Client: Which surface of the target does this minibinder cover?

Consultant: The site in question is a patch of helices and adjoining loops on a response regulator transcription factor from Micrococcales. The sequence may represent just one domain of that protein.

Client: Here is the target sequence: MARSRFRWAQALLGAGDRNAAEIEAAQALEEAEAMGAAPLAEAVRALGRRGRLDLPGVRRSTTAVLTEREEEVLLLVAQGLTNRQIGERLFISGKTVSVHVSNVLAKLGASGRAEAVSLAHQRGLLEV

And here is the starting binder, 63 residues long: SEEELKKELRPYLREVIKKYDFSNYDSVNSFIYKLMKKFGIKPEGEQFFDKIFYEVLEELDQE

Computed backbone of the complex, before any changes:
Amino acid sequence: MARSRFRWAQALLGAGDRNAAEIEAAQALEEAEAMGAAPLAEAVRALGRRGRLDLPGVRRSTTAVLTEREEEVLLLVAQGLTNRQIGERLFISGKTVSVHVSNVLAKLGASGRAEAVSLAHQRGLLEV
Amino acid sequence: SEEELKKELRPYLREVIKKYDFSNYDSVNSFIYKLMKKFGIKPEGEQFFDKIFYEVLEELDQE
């Protein structure tokens, strides 16, 4: 079931049908996790990263460095500001900040704000 | 070419703002890469595209 869905999601993505691929991959991931099939679950997550699919726990795969704007947002995140406070500083909506934060997290490979700050310190992205 | 991309991207993003749940950042990432593919932006152009994307998004906030 889960392995067959995974193969089908791969085929759909290769055919350019991302919506169908996303549906099948999400189901395959749920089934793999429910069965405790960790190698299969990771394979499905990797497919989601390569295909830019919306799957639970999947982060955008990126080789790019942060833009100047993303560095600016990351610095404010590291200071502990909420999205609302960041938006007030940058004169943009909290919704727009949410998009920036999402991209920053994805580029760092972080699962959340705390991990993003930790990774940024490790990589020297936060200067005093 | 930057202004040309903004001109094409702006109306598309205006519709996205209405439809997307930005609280799900994997969904945002998927959308960004779909746009890059649509406009022929190769992976090495991601930083350039992100800059333009943010600029248009922030401009729409001011509307």

How should I read the comparisons?

Consultant: Every structure and outcome here comes from computed predictions of the interface, not from measured affinities. Each step is compared with the parent sequence, meaning the best design so far. The starting binder cannot be placed reliably on the target, so it has no trustworthy contacts.

Client: What comes of F22L, in a binder loop, together with Y54R in helix 3?

Consultant: Predicted affinity falls. Both edits remove an aromatic ring, and one adds positive charge, but neither design has a dependable pose to explain the result.

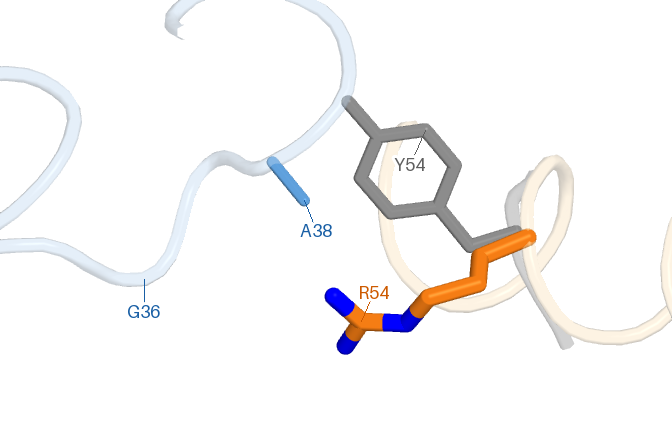
Y54R near target Gly36 and Ala38, with the old binder overlaid on the new pose, the old side chain gray, the new one orange and target residues blue. These views use one predicted model apiece and draw its polar contacts as dashes; the text counts only contacts that most of the models share.

Client: And Y12E, in helix 1?

Consultant: Predicted binding is essentially unchanged. With an acid in place of the ring, the binder's placement remains uncertain.

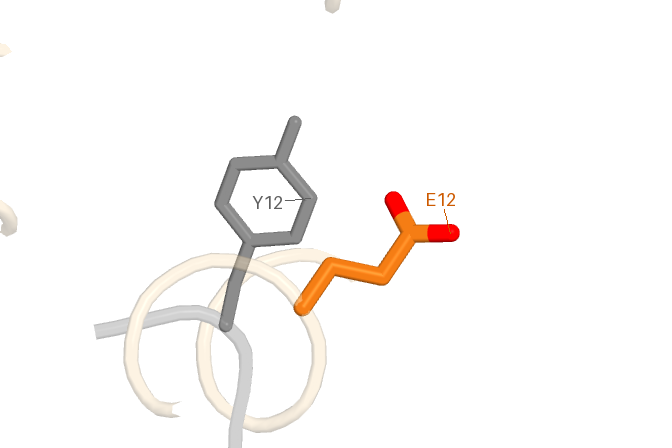
Y12E, with no target residue near enough to draw.

Client: The next step combines E46D, Y54K and L57I, all in helix 3.

Consultant: That combination is predicted to weaken binding. It shortens an acid, trades a ring for a positive charge and moves a hydrophobic branch toward the backbone. No reliable contacts show which matters.

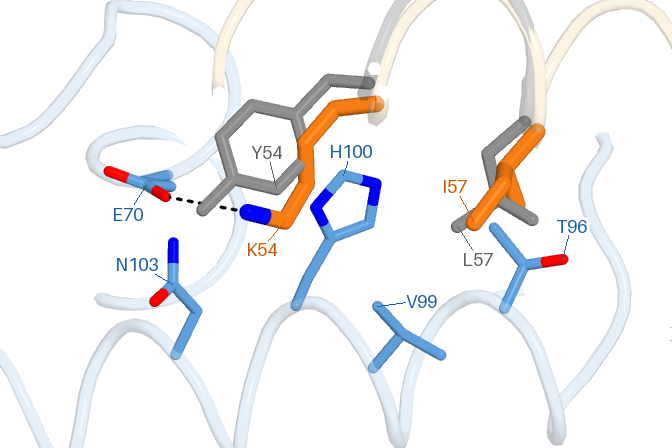
Y54K and L57I near target Glu70, Thr96, Val99, His100 and Asn103, with the old binder overlaid on the new pose.

Client: What about D61L, near the end of helix 3?

Consultant: Predicted binding is reduced. Leucine lacks aspartate's charge and side-chain hydrogen bonding, though I cannot name a lost partner while the pose is unresolved.

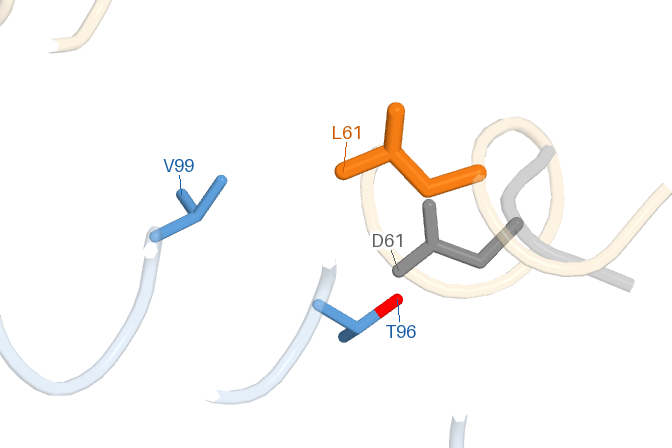
D61L near target Thr96 and Val99, with the old binder overlaid on the new pose.

Client: How does S30A in helix 2 fare?

Consultant: Predicted affinity stays about level. Alanine generally suits a helix, but the binder still finds no definite position on the target.

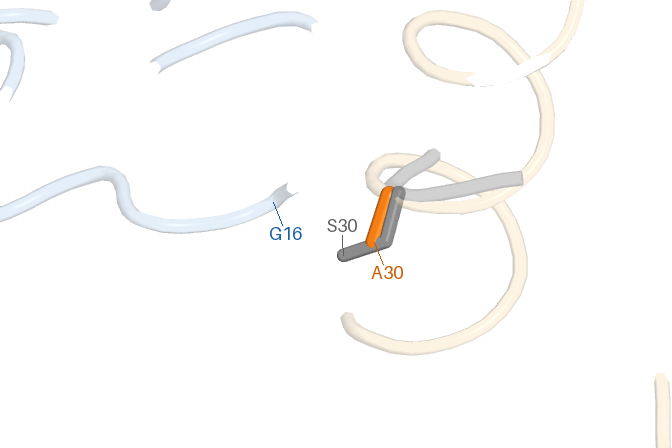
S30A near target Gly16, with the old binder overlaid on the new pose.

Client: And E58D, in helix 3?

Consultant: It is predicted to diminish binding. The charge is the same, so aspartate's shorter reach or weaker helix preference might matter, but there are no firm contacts to confirm that.

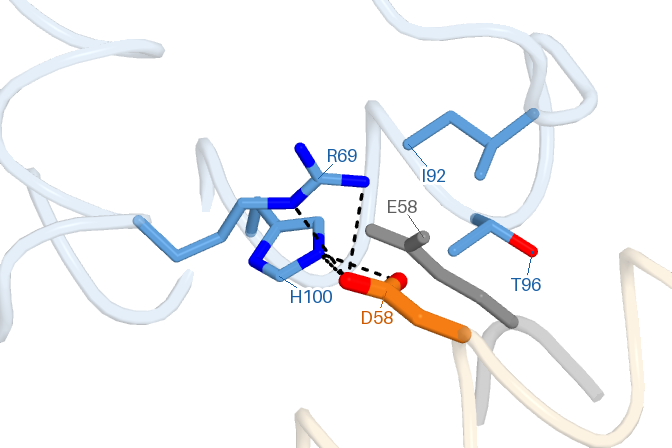
E58D with target Arg69, Ile92, Thr96 and His100.

Client: What does D61E do in the same helix?

Consultant: Predicted affinity drops. Both leucine and a longer acid do worse than the binder's Asp61, suggesting a preference for a short polar group, although the pose remains undefined.

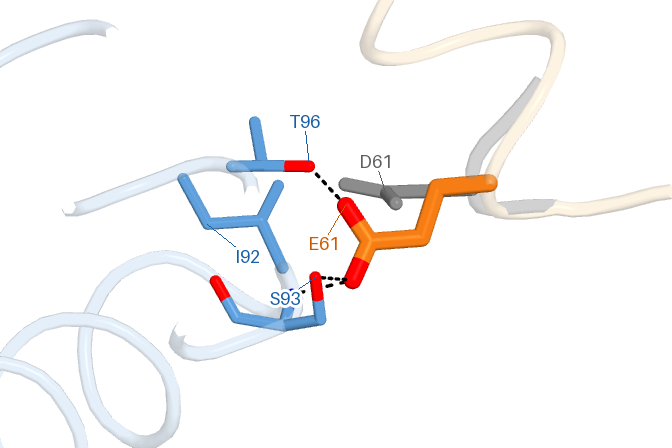
D61E near target Ile92, Ser93 and Thr96, with the old binder overlaid on the new pose.

Client: Suppose Y25S in helix 2 comes with F53M and E58D in helix 3.

Consultant: Predicted binding is about the same. Since E58D alone is unfavorable, replacing the rings with serine and methionine may offset it, but no dependable contacts show how.

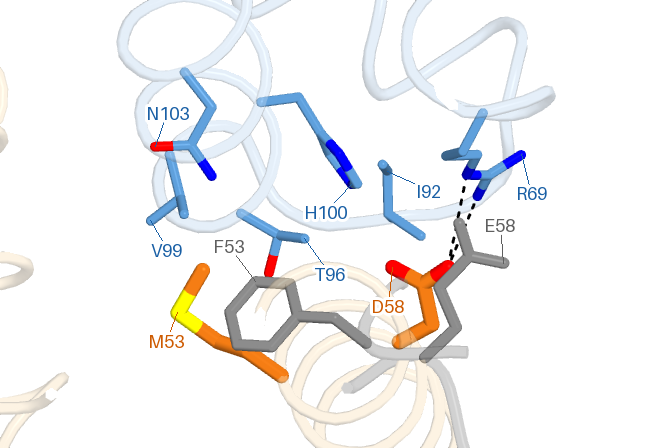
E58D and F53M with target Arg69, Ile92, Thr96, Val99, His100 and Asn103.

Client: What about N29M in helix 2, with E46R and D50N in helix 3?

Consultant: Together they are predicted to weaken binding. The binder gains a hydrophobic side chain and becomes more positive, but its placement is unclear and no single edit can be blamed.

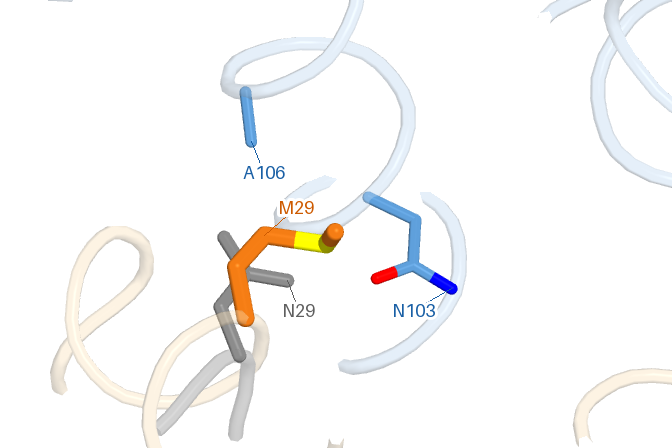
N29M near target Asn103 and Ala106, with the old binder overlaid on the new pose.

Client: And E58Q alone?

Consultant: Predicted affinity falls. Glutamine keeps roughly the length of the binder's Glu58 without its charge. Taken with E58D, that suggests both properties matter, though still without a settled pose.

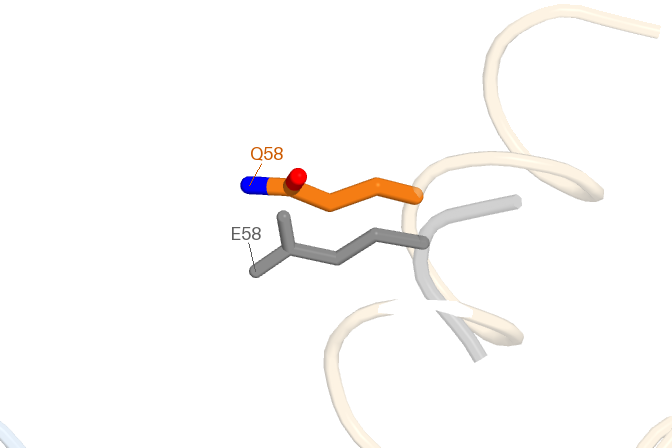
E58Q, with the old binder overlaid on the new pose and no target residue near enough to draw.

Client: What follows from F22T in the loop, with Y54L and L57Q in helix 3?

Consultant: Predicted binding is reduced. Aromatic rings are removed and a leucine turns polar, but the uncertain structures offer no explanation. The starting design remains the parent sequence.

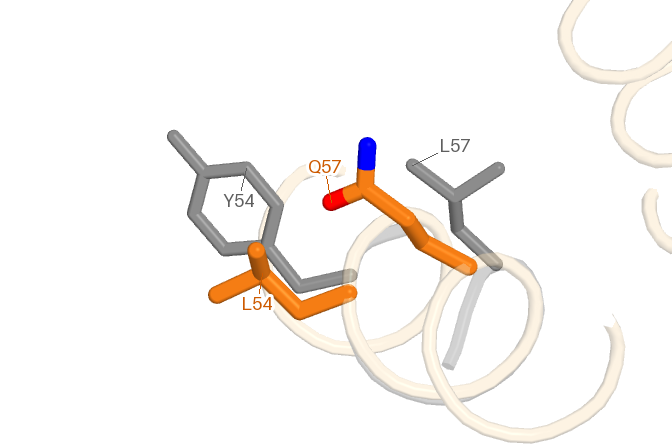
Y54L and L57Q, with the old binder overlaid on the new pose and no target residue near enough to draw.

Client: How about Y33I in helix 2 and Q47N in helix 3?

Consultant: Predicted binding is improved, and the binder now takes a credible pose. Its Asn47 hydrogen-bonds to the backbone of target Val65 and to Lys107, and rests against Thr67. Binder Ile33 only grazes target Val58 and Arg59. The shorter amide may help fix helix 3 in place, but removing the tyrosine could matter too. Both edits enter the parent sequence.

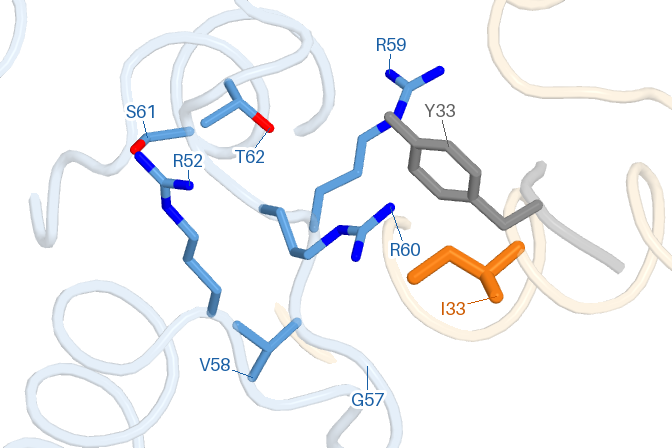
Y33I with target Arg52 and the stretch from Gly57 to Thr62.

Client: What does D50L do in helix 3?

Consultant: Predicted affinity rises sharply. Binder Asp50 forms a salt bridge with target Lys107, but also sits near the like charge of Glu70. Leu50 only brushes those residues, Thr67 and Asn103, and binder Tyr54 stops packing against target Asn103. With so little new contact, the likely benefit is relief from repulsion, outweighing the lost salt bridge. D50L is carried forward.

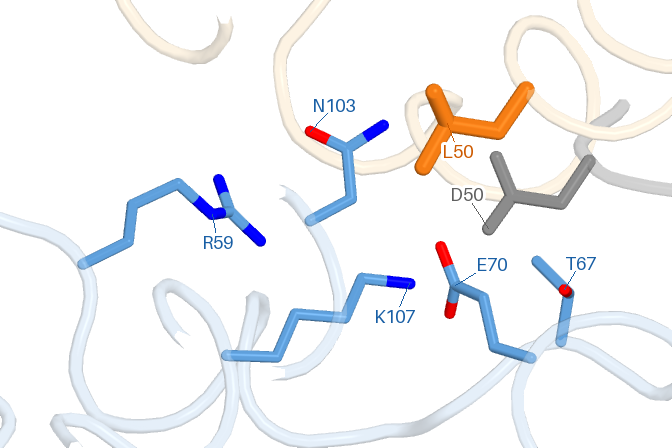
D50L with target Arg59, Thr67, Glu70, Asn103 and Lys107.

Client: Next are Y25F and S30N in helix 2, with Y54H in helix 3.

Consultant: This step is predicted to diminish binding. Binder Tyr25 lies against target Ser102 and Leu105, and Phe25 adds Arg49 and Ala106. Position 30 makes no lasting contact either way. Binder His54 keeps the tyrosine's hydrogen bond to target Glu70 and its packing against Glu70 and His100, but loses the hydrogen bond to Asn103. That loss may be the cost, although the pose also shifts, with binder Ile33 settling against target Arg59. None of the edits is kept.

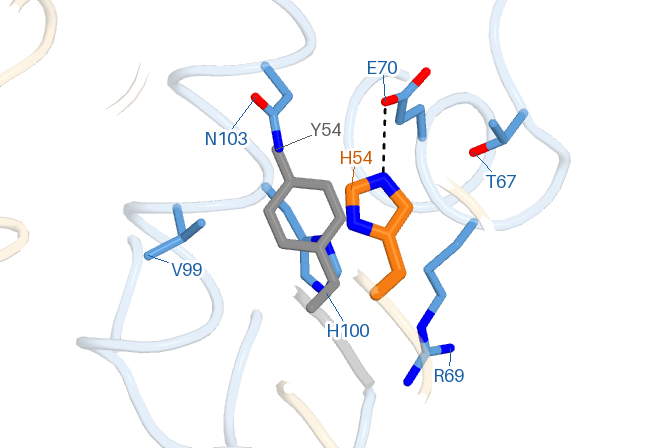
Y54H with target Thr67, Arg69, Glu70, Val99, His100 and Asn103.

Client: And Y25M by itself?

Consultant: Predicted binding is effectively unchanged. Methionine covers target Ser102 and Leu105 as tyrosine does, suggesting that this contact needs nonpolar bulk more than a ring. The parent sequence keeps Tyr25.

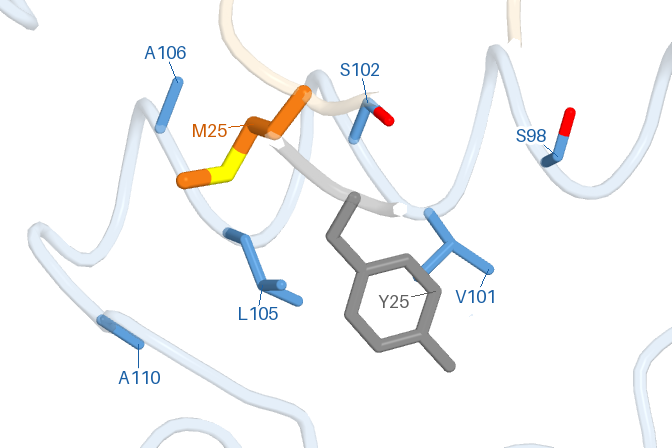
Y25M with target Ser98, Val101, Ser102, Leu105, Ala106 and Ala110.

Client: What happens with F22L in the loop and I32K in helix 2?

Consultant: Predicted affinity holds roughly steady. Binder Phe22 packs against target Lys95 and Val99 and has a backbone hydrogen bond to Ser98, whereas Leu22 merely skims Val99. Binder Ile32 lightly touches target Asn103, while Lys32 finds no steady partner. The pose shifts, and binder Val28 loses its packing against target Ser102. The contacts don't explain why these losses cost so little. Neither edit is retained.

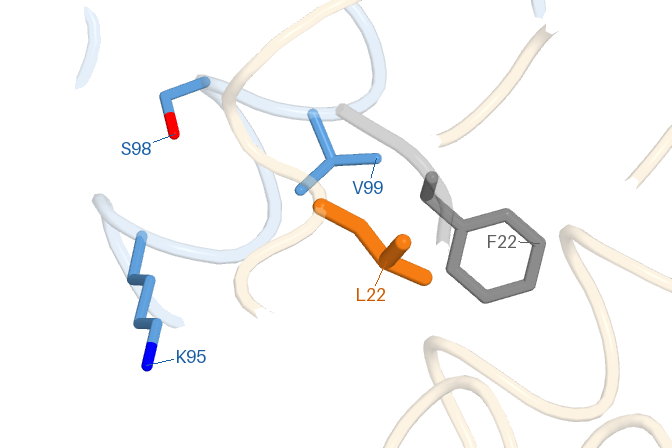
F22L with target Lys95, Ser98 and Val99.

Client: What about L57Q in helix 3, alone this time?

Consultant: Predicted binding is greatly reduced. Binder Leu57 sits against target Thr96 and Val99, and with glutamine the binder has no reliable pose at all. A polar amide is probably a poor match for the methyl groups there. Leu57 stays.

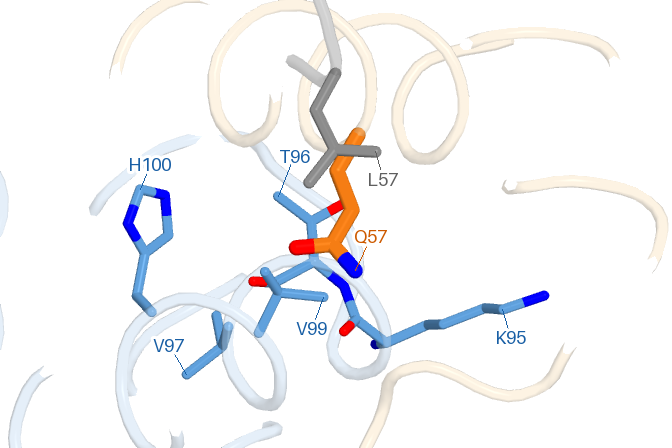
L57Q near target Lys95, Thr96, Val97, Val99 and His100, with the variant overlaid on the parent's pose.

Client: And E44Q in a loop, with L50I and E58F in helix 3?

Consultant: Predicted affinity falls steeply, and the placement becomes uncertain. In the parent sequence, Glu44 has no steady target contact and Leu50 only light ones. Glu58, however, forms a salt bridge with target Arg69, hydrogen-bonds to His100 and lies against Ile92. Phenylalanine cannot supply those polar interactions, making E58F a plausible cause, though this step does not isolate it. The parent sequence stands.

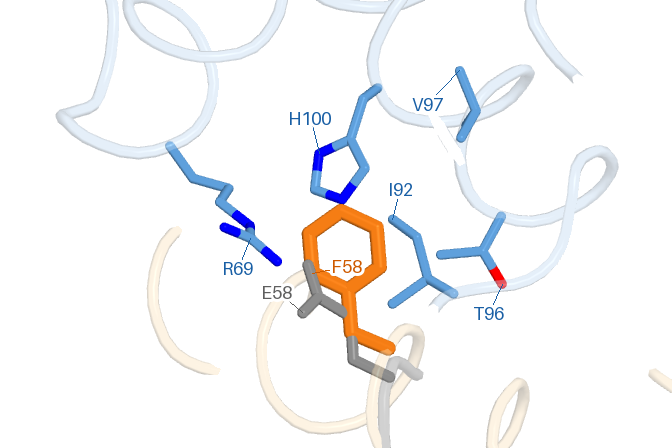
E58F near target Arg69, Ile92, Thr96, Val97 and His100, with the variant overlaid on the parent's pose.

Client: What do Y25F, N29M and I32K do together in helix 2?

Consultant: They are predicted to boost binding substantially. Binder Phe25 keeps the packing against target Ser102 and Leu105 and adds Ala106. Where binder Asn29 just grazes Ala106, Met29 lies across Ser102, Asn103 and Ala106. Lys32 turns isoleucine's glancing contact with target Asn103 into a hydrogen bond, and binder Leu50 now packs against that residue too.

Fuller coverage of this target helix probably explains the gain. Each edit also appears in an earlier combination that brings no improvement, so context seems important and none earns sole credit. All three are kept.

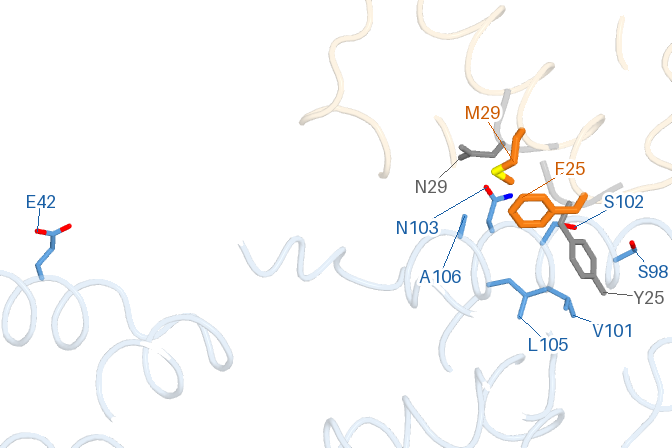
Y25F and N29M with target Glu42, Ser98, Val101, Ser102, Asn103, Leu105 and Ala106.

Client: Which design is best overall?

Consultant: The one from that step, with predicted binding far stronger than at the start. It carries Y25F, N29M, I32K, Y33I, Q47N and D50L.

Its sequence is: SEEELKKELRPYLREVIKKYDFSNFDSVMSFKIKLMKKFGIKPEGENFFLKIFYEVLEELDQE

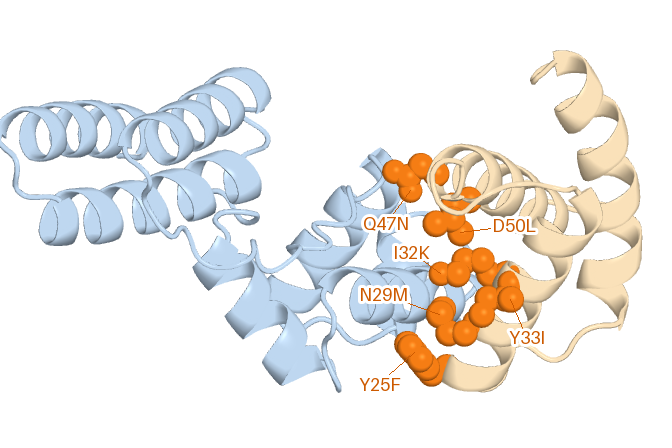
The whole final complex, with the target pale blue, the binder pale orange and side chains that differ from the start as orange spheres.

Client: So what does this target want from a binder?

Consultant: The predictions favor nonpolar side chains along the target helix from Lys95 to Ala106. Binder Phe22, Val28, Phe53 and Leu57 gather around target Val99, while binder Phe25 and Met29 cover Ser102 and Ala106. Position 25 also tolerates methionine in place of tyrosine, and position 50 favors leucine over aspartate.

Around that patch, they favor polar groups of suitable reach. Binder Asn47 meets the target's Val65 backbone and Lys107, binder Lys32 meets Asn103, and binder Tyr54 links Glu70 and Asn103. The binder's Glu58 pairs with target Arg69 and His100, its short Asp61 hydrogen-bonds to Ser93 and Thr96, and its Gln62 reaches the backbone of Phe91.

The clearest things to avoid are a polar replacement such as glutamine at binder position 57 and an acid at position 50, beside target Glu70. The predictions also discourage shortening or neutralizing binder Glu58, and lengthening Asp61 or making it hydrophobic, though those single edits are judged without a reliable pose. They lean toward keeping Tyr54 as well, with the caution that its replacements always come with other edits.